Designing an antibody Fv against a staphylococcal DnaD domain protein

The surface covered by the starting antibody was a helical patch of the DnaD domain protein, mostly hydrophobic but including a lysine, together with the loop between two helices. All structures here were computed, and every outcome is a prediction made from the modelled interface, with nothing measured.

Target sequence: KKKEEEYKNKEEEREAVFSSSIKYIIANLDDKLTPNQMEQLGFAIDDIGTNAYEVVKVGVEYTKSKSAHGGYLIKVLNNWAKENVKTKEDAEKKIAPRKNTTDDVIAQMKKEMSND

Starting heavy and light chains: VH: DVQLQESGPSLVKPSQTLSLTCSVTGDSSTSLDWSWIRKFPGNRLEYMGYVDGDGDTYYNPSLKSRISITRDTSKNQYYLDLNSVTTEDTATYYCANSDFTYWGQGTLVTVSA VL: DIVLTQSPATLSVTPGNSVSLSCRASQSVSQLLHWYQQKSHESPRLLIKFVFLLNSGIPSRFSGSGSGTDFTLSINSVETEDFGMYFCQQDIELPLTFGGGTKLEIK

Predicted complex (target, then binder):
Amino acid sequence: KKKEEEYKNKEEEREAVFSSSIKYIIANLDDKLTPNQMEQLGFAIDDIGTNAYEVVKVGVEYTKSKSAHGGYLIKVLNNWAKENVKTKEDAEKKIAPRKNTTDDVIAQMKKEMSND
Amino acid sequence: DVQLQESGPSLVKPSQTLSLTCSVTGDSSTSLDWSWIRKFPGNRLEYMGYVDGDGDTYYNPSLKSRISITRDTSKNQYYLDLNSVTTEDTATYYCANSDFTYWGQGTLVTVSA
Amino acid sequence: DIVLTQSPATLSVTPGNSVSLSCRASQSVSQLLHWYQQKSHESPRLLIKFVFLLNSGIPSRFSGSGSGTDFTLSINSVETEDFGMYFCQQDIELPLTFGGGTKLEIK
């Protein structure tokens, strides 16, 4: 009974995340989404999870920087879902310029040394 | 499932304040927006405003200084106050959630001397 | 405020036939256009969101189309339970606004 109520509350939250995300995409990126594209966005949003709205906002910003539209965003979000992107911070790391820091070099060296 | 129910007086005199309560059951989230909508005789629908999870509000400019929407999260209740009513405020009043997937049953309020 | 004009005001149809209901916006609402059904003595019921996405539990005989300023709700093979009022609603700017409605009635 408590699990049934918990599942119902999660379904409500998932629907709200979907609606907010689709509204954001239409308003800020692509006002010519097809029915298939909206469905595909829904699958990607569900795969990302409860923080998907914040991830979608980052994805829209990135897609705009590439002068691309809804189809590109679908690919971005699907890749991020596969790469276990769950938060705004995760998504921001994916679009950040690559840096070669001392810590990264040291971490790579330790990883290679431990492979005996 | 979320369930919404409006309650309050069915008859209000002109110049008085119309006060309604929306009681929400089956939802433990306080992050959602809750809206008030009214339907006039003749089937015209008017969006009145919302209160969000943080307690911030939006009011339709057509109602601006007359409307107040508030909440009590401990009771999961949302309130509509409409001041200085006239017969033109006679309508069925609904509360609804943010994407309008859940609506209350509606309550008819008649403003008459 | 964005004005939504629905036509016709009343549409008489024999069950089994198909109909289309029009909603026109005074300015572009993009794809942020939703459709509701309201039967006598009931609350509004969300049918379609974002022009063409059926809400959960809505029969596939309902469909939507359009973009920008011109939108259509279609009902393929109307059933007796479909009679009532239909409203469109824009979601692009506050205040949210509704169309004046189309009454679907038995011929």

Numbering is sequential along each chain, and binder residues are marked heavy or light. On the target, the patch comprised F18, S19, I22, K23 and I26 on one helix, D31 to L33 in the loop, and P35 and M38 on the next helix. Each variant was built on the baseline, meaning the best design up to that point, and compared with it.

Once heavy S28G + light S30Q + light F50V were made, the predicted interaction with the target was severely undermined. Light F50, in CDR-L2, had lain against target S19, I22, K23, I26 and M38, whereas the two serines only grazed the target. The variant had no reliable bound pose. Valine is too short to span the same surface, making it the likeliest cause, though it was not tested alone.

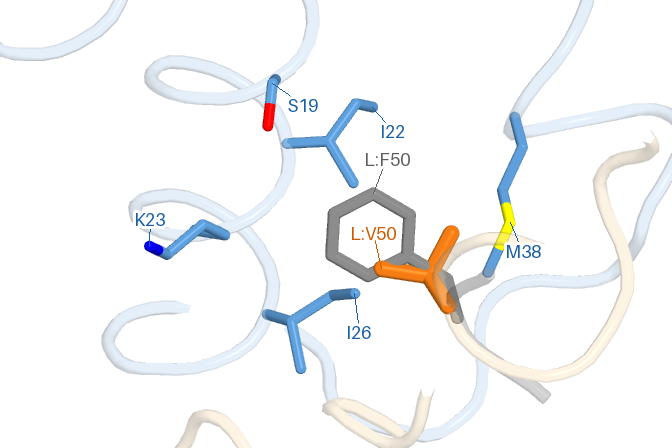
Light F50V beside target S19, I22, K23, I26 and M38, with the old side chain in gray, the new one in orange and target residues in blue. Each close-up shows one of several predicted models, with close polar atoms joined by dashes; only those that persist from model to model count as bonds in the text.

Relative to the baseline, heavy D99Q was predicted to bind better. In CDR-H3, the aspartate had only brushed target S19, while the longer glutamine rested on target A16. The change also removed a negative charge near a glutamate-rich stretch of the target, so either packing or reduced repulsion could explain the gain. Heavy Q99 entered the baseline.

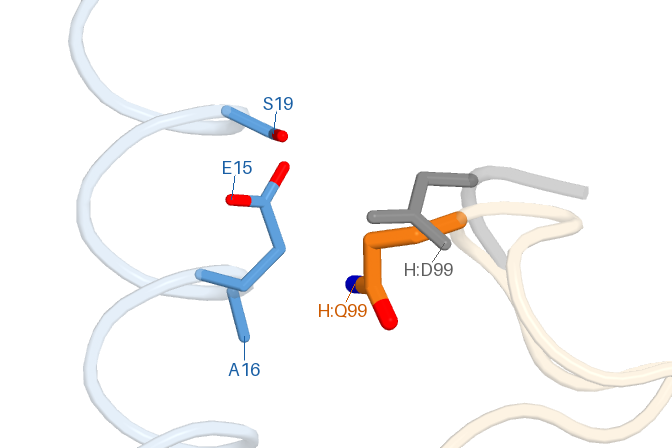
Heavy D99Q with target E15, A16 and S19.

Heavy S29N + light L32W + light F50L, when placed in the baseline, shifted predicted binding very unfavorably. Heavy S29 had made only glancing contact with target E13, but light L32, in CDR-L1, shared target K23 and I26 with light F50. No dependable pose emerged. A bulky tryptophan may have crowded the helix, or leucine may have covered less than the phenyl ring had.

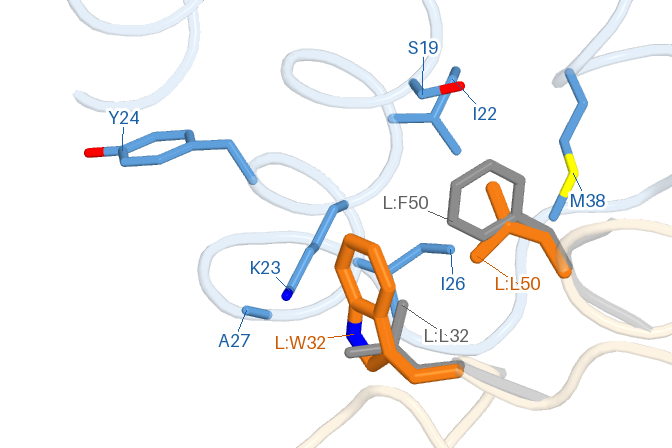
Light F50L and light L32W, laid onto the earlier design's pose, near target I22, K23, I26 and M38.

As a variant of the baseline, light D91N was predicted to be a much weaker binder. Light D91, in CDR-L3, had held target K23 through a salt bridge, packing and a backbone hydrogen bond. Asparagine kept only the backbone bond. Since it is nearly the same shape as aspartate, the missing negative charge was the probable reason.

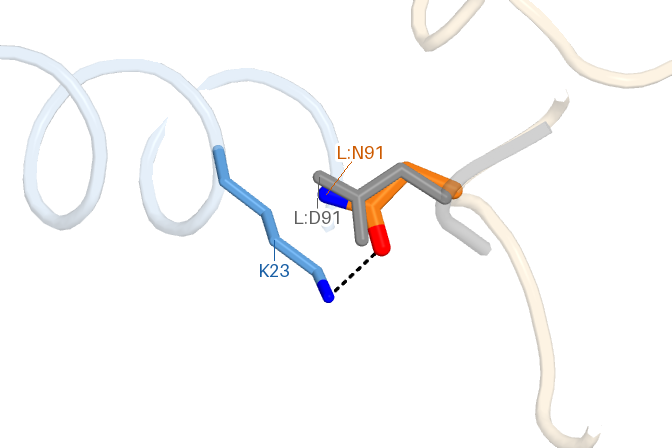
Light D91N with target K23.

When light D91S was applied, modelled binding went sharply down. Serine likewise retained the backbone hydrogen bond to target K23 while losing the salt bridge and packing. Two neutral side chains of different sizes thus gave the same result, suggesting that this lysine needed an acidic partner.

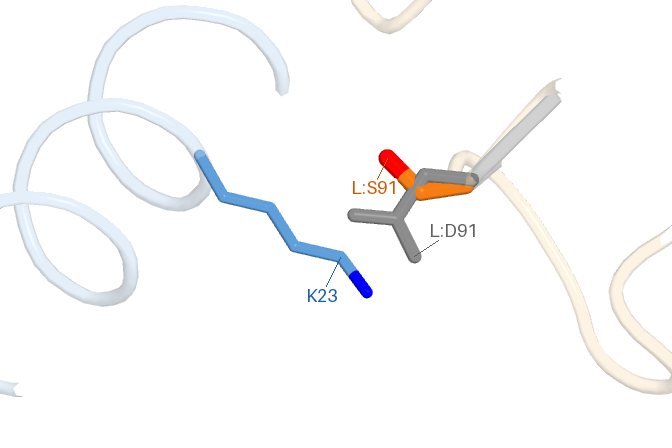
Light D91S with target K23.

The heavy Y102R + light K49Y + light F50L variant showed far poorer predicted binding. Heavy Y102, in CDR-H3, had hydrogen-bonded to and lain against target E12, and light K49, in the framework, had formed a salt bridge with target E15. The variant could not be placed with confidence. Tyrosine cannot replace that charge pairing, and the light F50 ring was again missing, but the separate costs remained unknown.

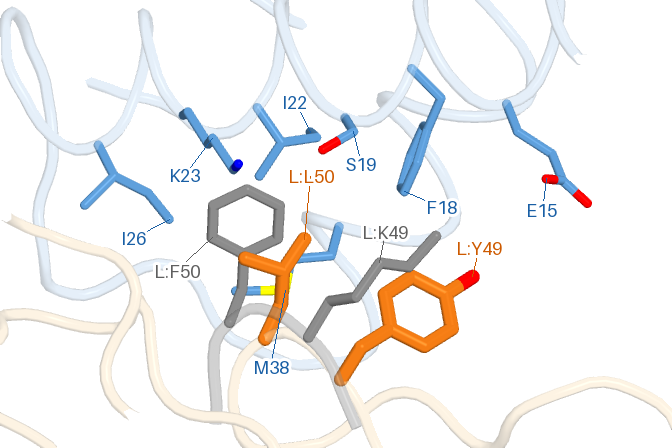
Light F50L and light K49Y with target E15, F18, I22, K23, I26 and M38.

Once heavy D27V + heavy Q99T + light L32R were made, the computed interaction was badly weakened. Heavy D27 had hardly reached target N9, heavy Q99 had rested on target A16, and light L32 had covered target K23 and I26. The model gave no trustworthy pose. Arginine would put a positive charge beside that lysine and isoleucine, a plausible mismatch, although the heavy changes may have contributed.

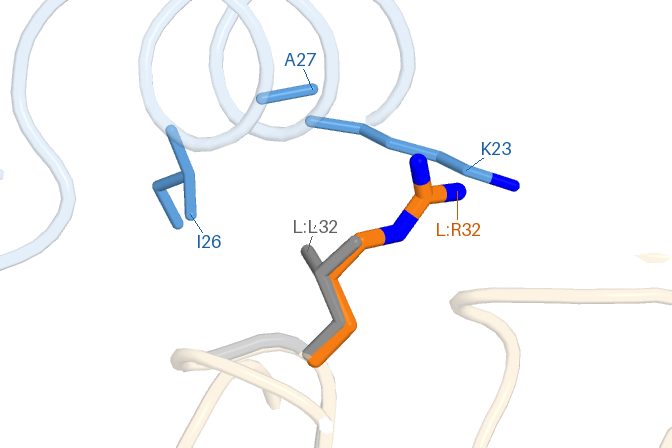
Light L32R, laid onto the earlier design's pose, with target K23, I26 and A27.

Relative to the baseline, heavy D33P + heavy Q99G + heavy F100L was expected to bind about the same. Heavy positions 33 and 100 had no lasting target contact before or after, and glycine gave up the contact with target A16. Unless the other changes compensated, that contact was worth little, which hints that heavy D99Q had helped mainly by removing the acid. The baseline was kept.

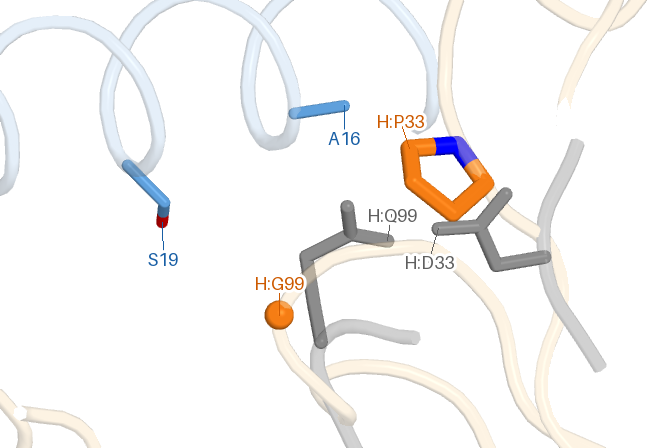
Heavy Q99G and heavy D33P with target A16 and S19.

Light S30R + light L32S + light F52Y, when placed in the baseline, moved predicted binding a long way down. Light S30 had skimmed target I26 and D31, light L32 had covered target K23 and I26, and light F52, in CDR-L2, had sat on target P35 and M38. No convincing pose was found. Serine would leave the helix less covered, and tyrosine would bring a hydroxyl to a nonpolar spot, so either might have been responsible.

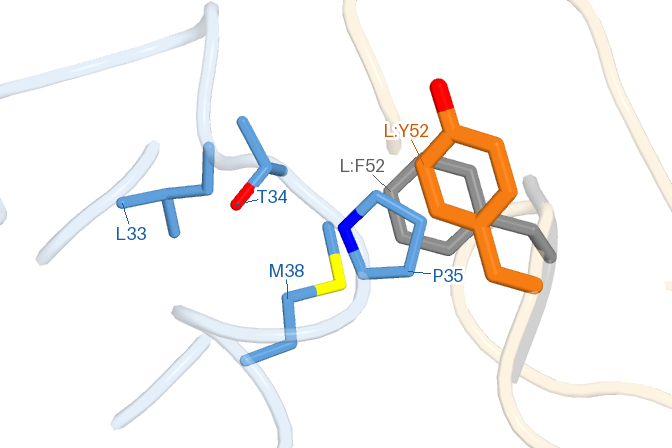
Light F52Y with target L33, T34, P35 and M38.

As a variant of the baseline, heavy T30S + heavy Y102K + light F50D was expected to be a far weaker binder. Heavy T30 had no regular contact to lose, but the other changes removed the tyrosine at target E12 and the ring over target I22, I26 and M38. The bound pose became uncertain. Burying aspartate against hydrophobic side chains is costly and may have been enough to cause this.

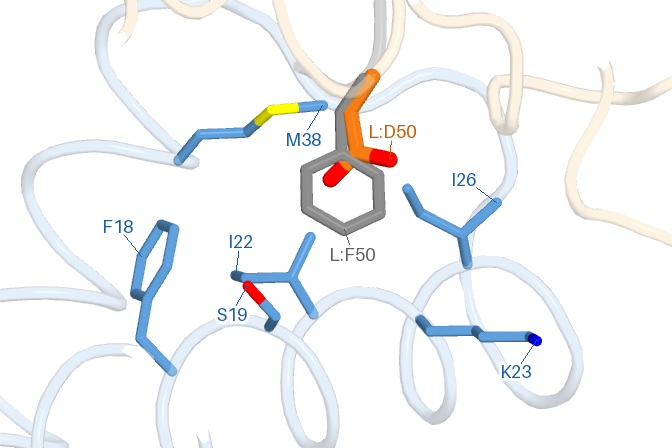
Light F50D, laid onto the earlier design's pose, with target F18, I22, K23, I26 and M38.

When heavy G26K + light Q31I + light K49R were applied, predicted binding fell steeply. Light Q31, in CDR-L1, had nestled among target I26, D31, K32, L33 and M38 and hydrogen-bonded to the backbone of target L33. This variant also lacked a reliable pose. Heavy G26 had made no steady contact, and arginine could in principle still pair with target E15, so suspicion fell on isoleucine, whose side chain cannot hydrogen-bond.

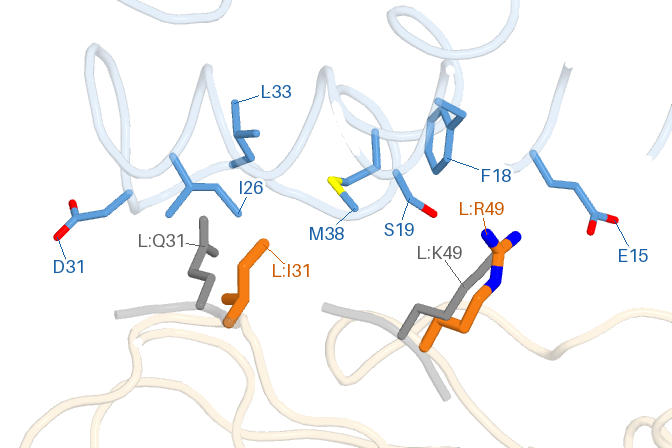
Light Q31I and light K49R with target E15, I26, D31, L33 and M38.

The light Q31Y variant showed much poorer computed binding. This single change was enough to leave the antibody without a credible pose. Tyrosine can hydrogen-bond, but its rigid ring probably could not fit against the target loop and address the L33 backbone as the slender glutamine had.

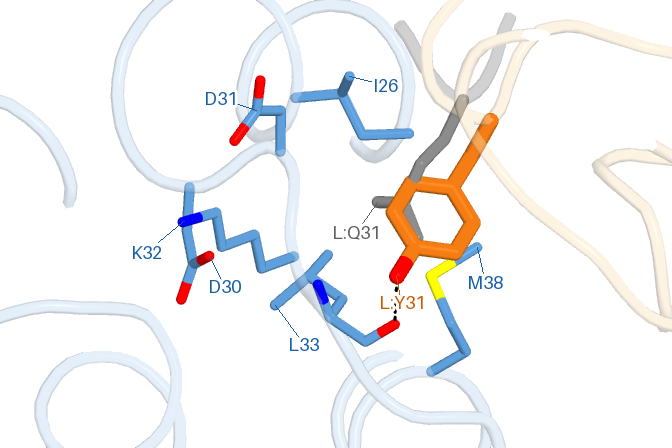
Light Q31Y with target I26, D31, K32, L33 and M38.

Once light Q31F was made, the modelled interaction was heavily undermined. Again no pose could be trusted. Phenylalanine offered more hydrophobic surface for target I26 and M38 but nothing for the backbone of target L33. Together, the two aromatic substitutions suggested that the shape and amide of glutamine mattered more than added bulk.

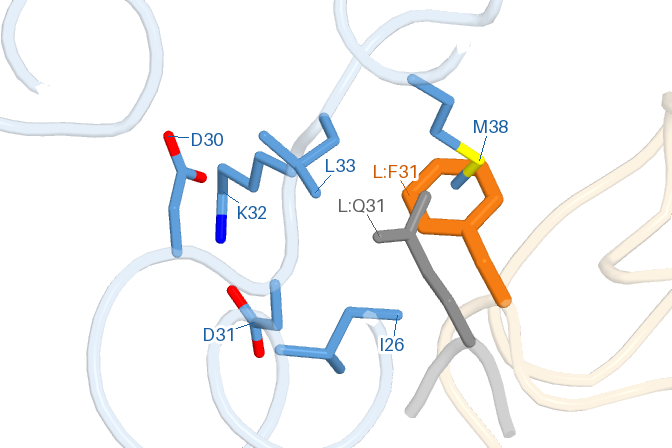
Light Q31F with target I26, D31, K32, L33 and M38.

Relative to the baseline, heavy S28A + heavy T101S + light S30K was predicted to bind better. Where light S30 had only skimmed the target, lysine reached far enough to hydrogen-bond to the backbone of target A27 and lie against target D31, whose charge it complements. Heavy A28 lost a faint contact with target E12, and heavy S101 gained one with target E15. The lysine looked the likeliest contributor, though no variant isolated it. All three changes were carried forward.

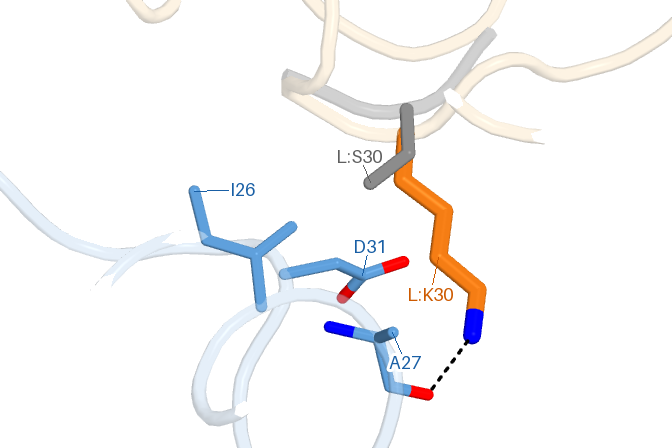
Light S30K with target I26, A27 and D31.

Heavy Q99S + light K30N + light Q31N, when placed in the baseline, shifted predicted binding strongly for the worse. Each shortened a side chain that had reached the target, at A16, at A27 and D31, and at the L33 backbone respectively. No reliable pose remained. Asparagine keeps the amide of light Q31 but is one carbon shorter, so reach may have mattered as well as chemistry, with the other changes as possible causes too.

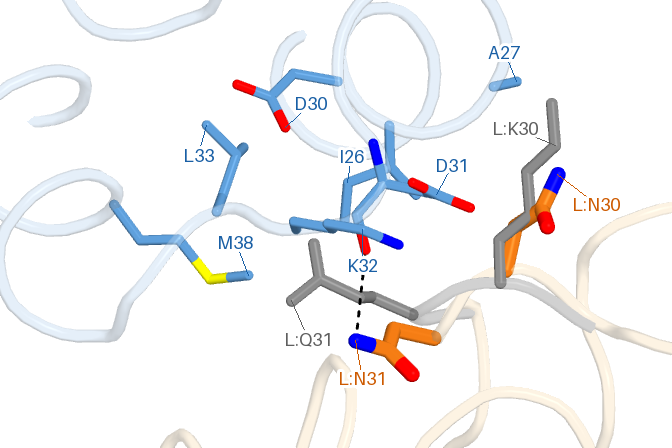
Light Q31N and light K30N with target I26, A27, D31, L33 and M38.

As a variant of the baseline, heavy S31K + heavy W34R + light L32M was predicted to be a stronger binder. Neither heavy position, both in CDR-H1, had been in steady contact before. Now heavy K31 formed a salt bridge with target E13, and heavy R34 one with target E12. Light M32, flexible and still hydrophobic, kept target K23 and I26 and added A27. Elsewhere, heavy D27 met target K10, heavy L32 met target A16 and heavy N97 hydrogen-bonded to target E12, while light K30 lost its bond to the target A27 backbone. Charge pairing with the acidic helix plausibly drove the gain, but the three changes were assessed only together, and all were kept.

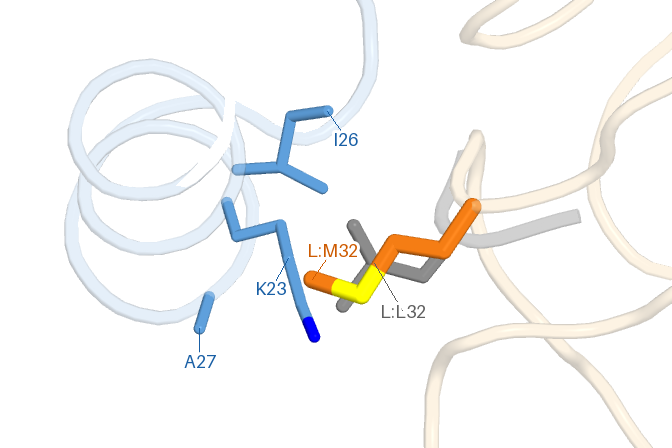
Light L32M with target K23, I26 and A27.

That variant was the best overall, with a confidently modelled interface and far better predicted binding than the start. It carried heavy S28A + S31K + W34R + D99Q + T101S and light S30K + L32M.

Final heavy and light chains: VH: DVQLQESGPSLVKPSQTLSLTCSVTGDASTKLDRSWIRKFPGNRLEYMGYVDGDGDTYYNPSLKSRISITRDTSKNQYYLDLNSVTTEDTATYYCANSQFSYWGQGTLVTVSA VL: DIVLTQSPATLSVTPGNSVSLSCRASQSVKQMLHWYQQKSHESPRLLIKFVFLLNSGIPSRFSGSGSGTDFTLSINSVETEDFGMYFCQQDIELPLTFGGGTKLEIK

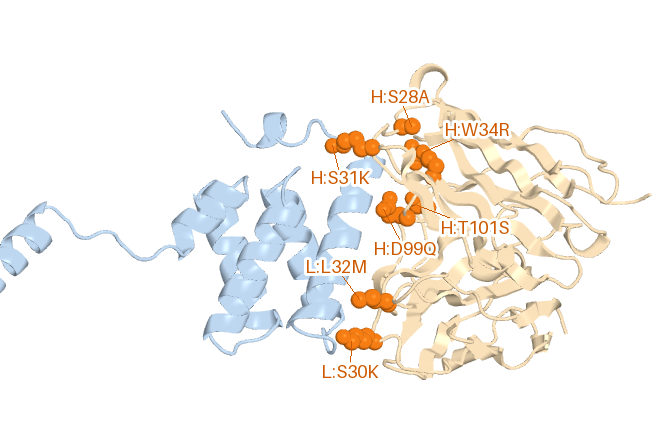
The final complex, with the target in pale blue, the binder in pale orange and side chains that differ from the start as orange spheres.

The predictions favored a binder that kept its light chain contacts on the central patch. The clearest requirements, shown by single changes, were an acid at light 91 for target K23 and glutamine at light 31 for the target L33 backbone. The hydrophobic surface of target F18, I22, I26, P35 and M38 was covered by light F50, F52 and L53, with leucine or methionine at light 32. Every variant that replaced light F50 fared much worse, though always alongside other changes.

Around that core, the predictions favored matching the target's acidic residues, with basic side chains at heavy 31 and 34 for target E13 and E12, lysine at light 30 beside target D31, and a neutral residue in place of aspartate at heavy 99. They argued against neutralizing light 91 or putting a ring at light 31 and, less directly, against shrinking or charging light 50 or placing a bulky, charged or small polar side chain at light 32.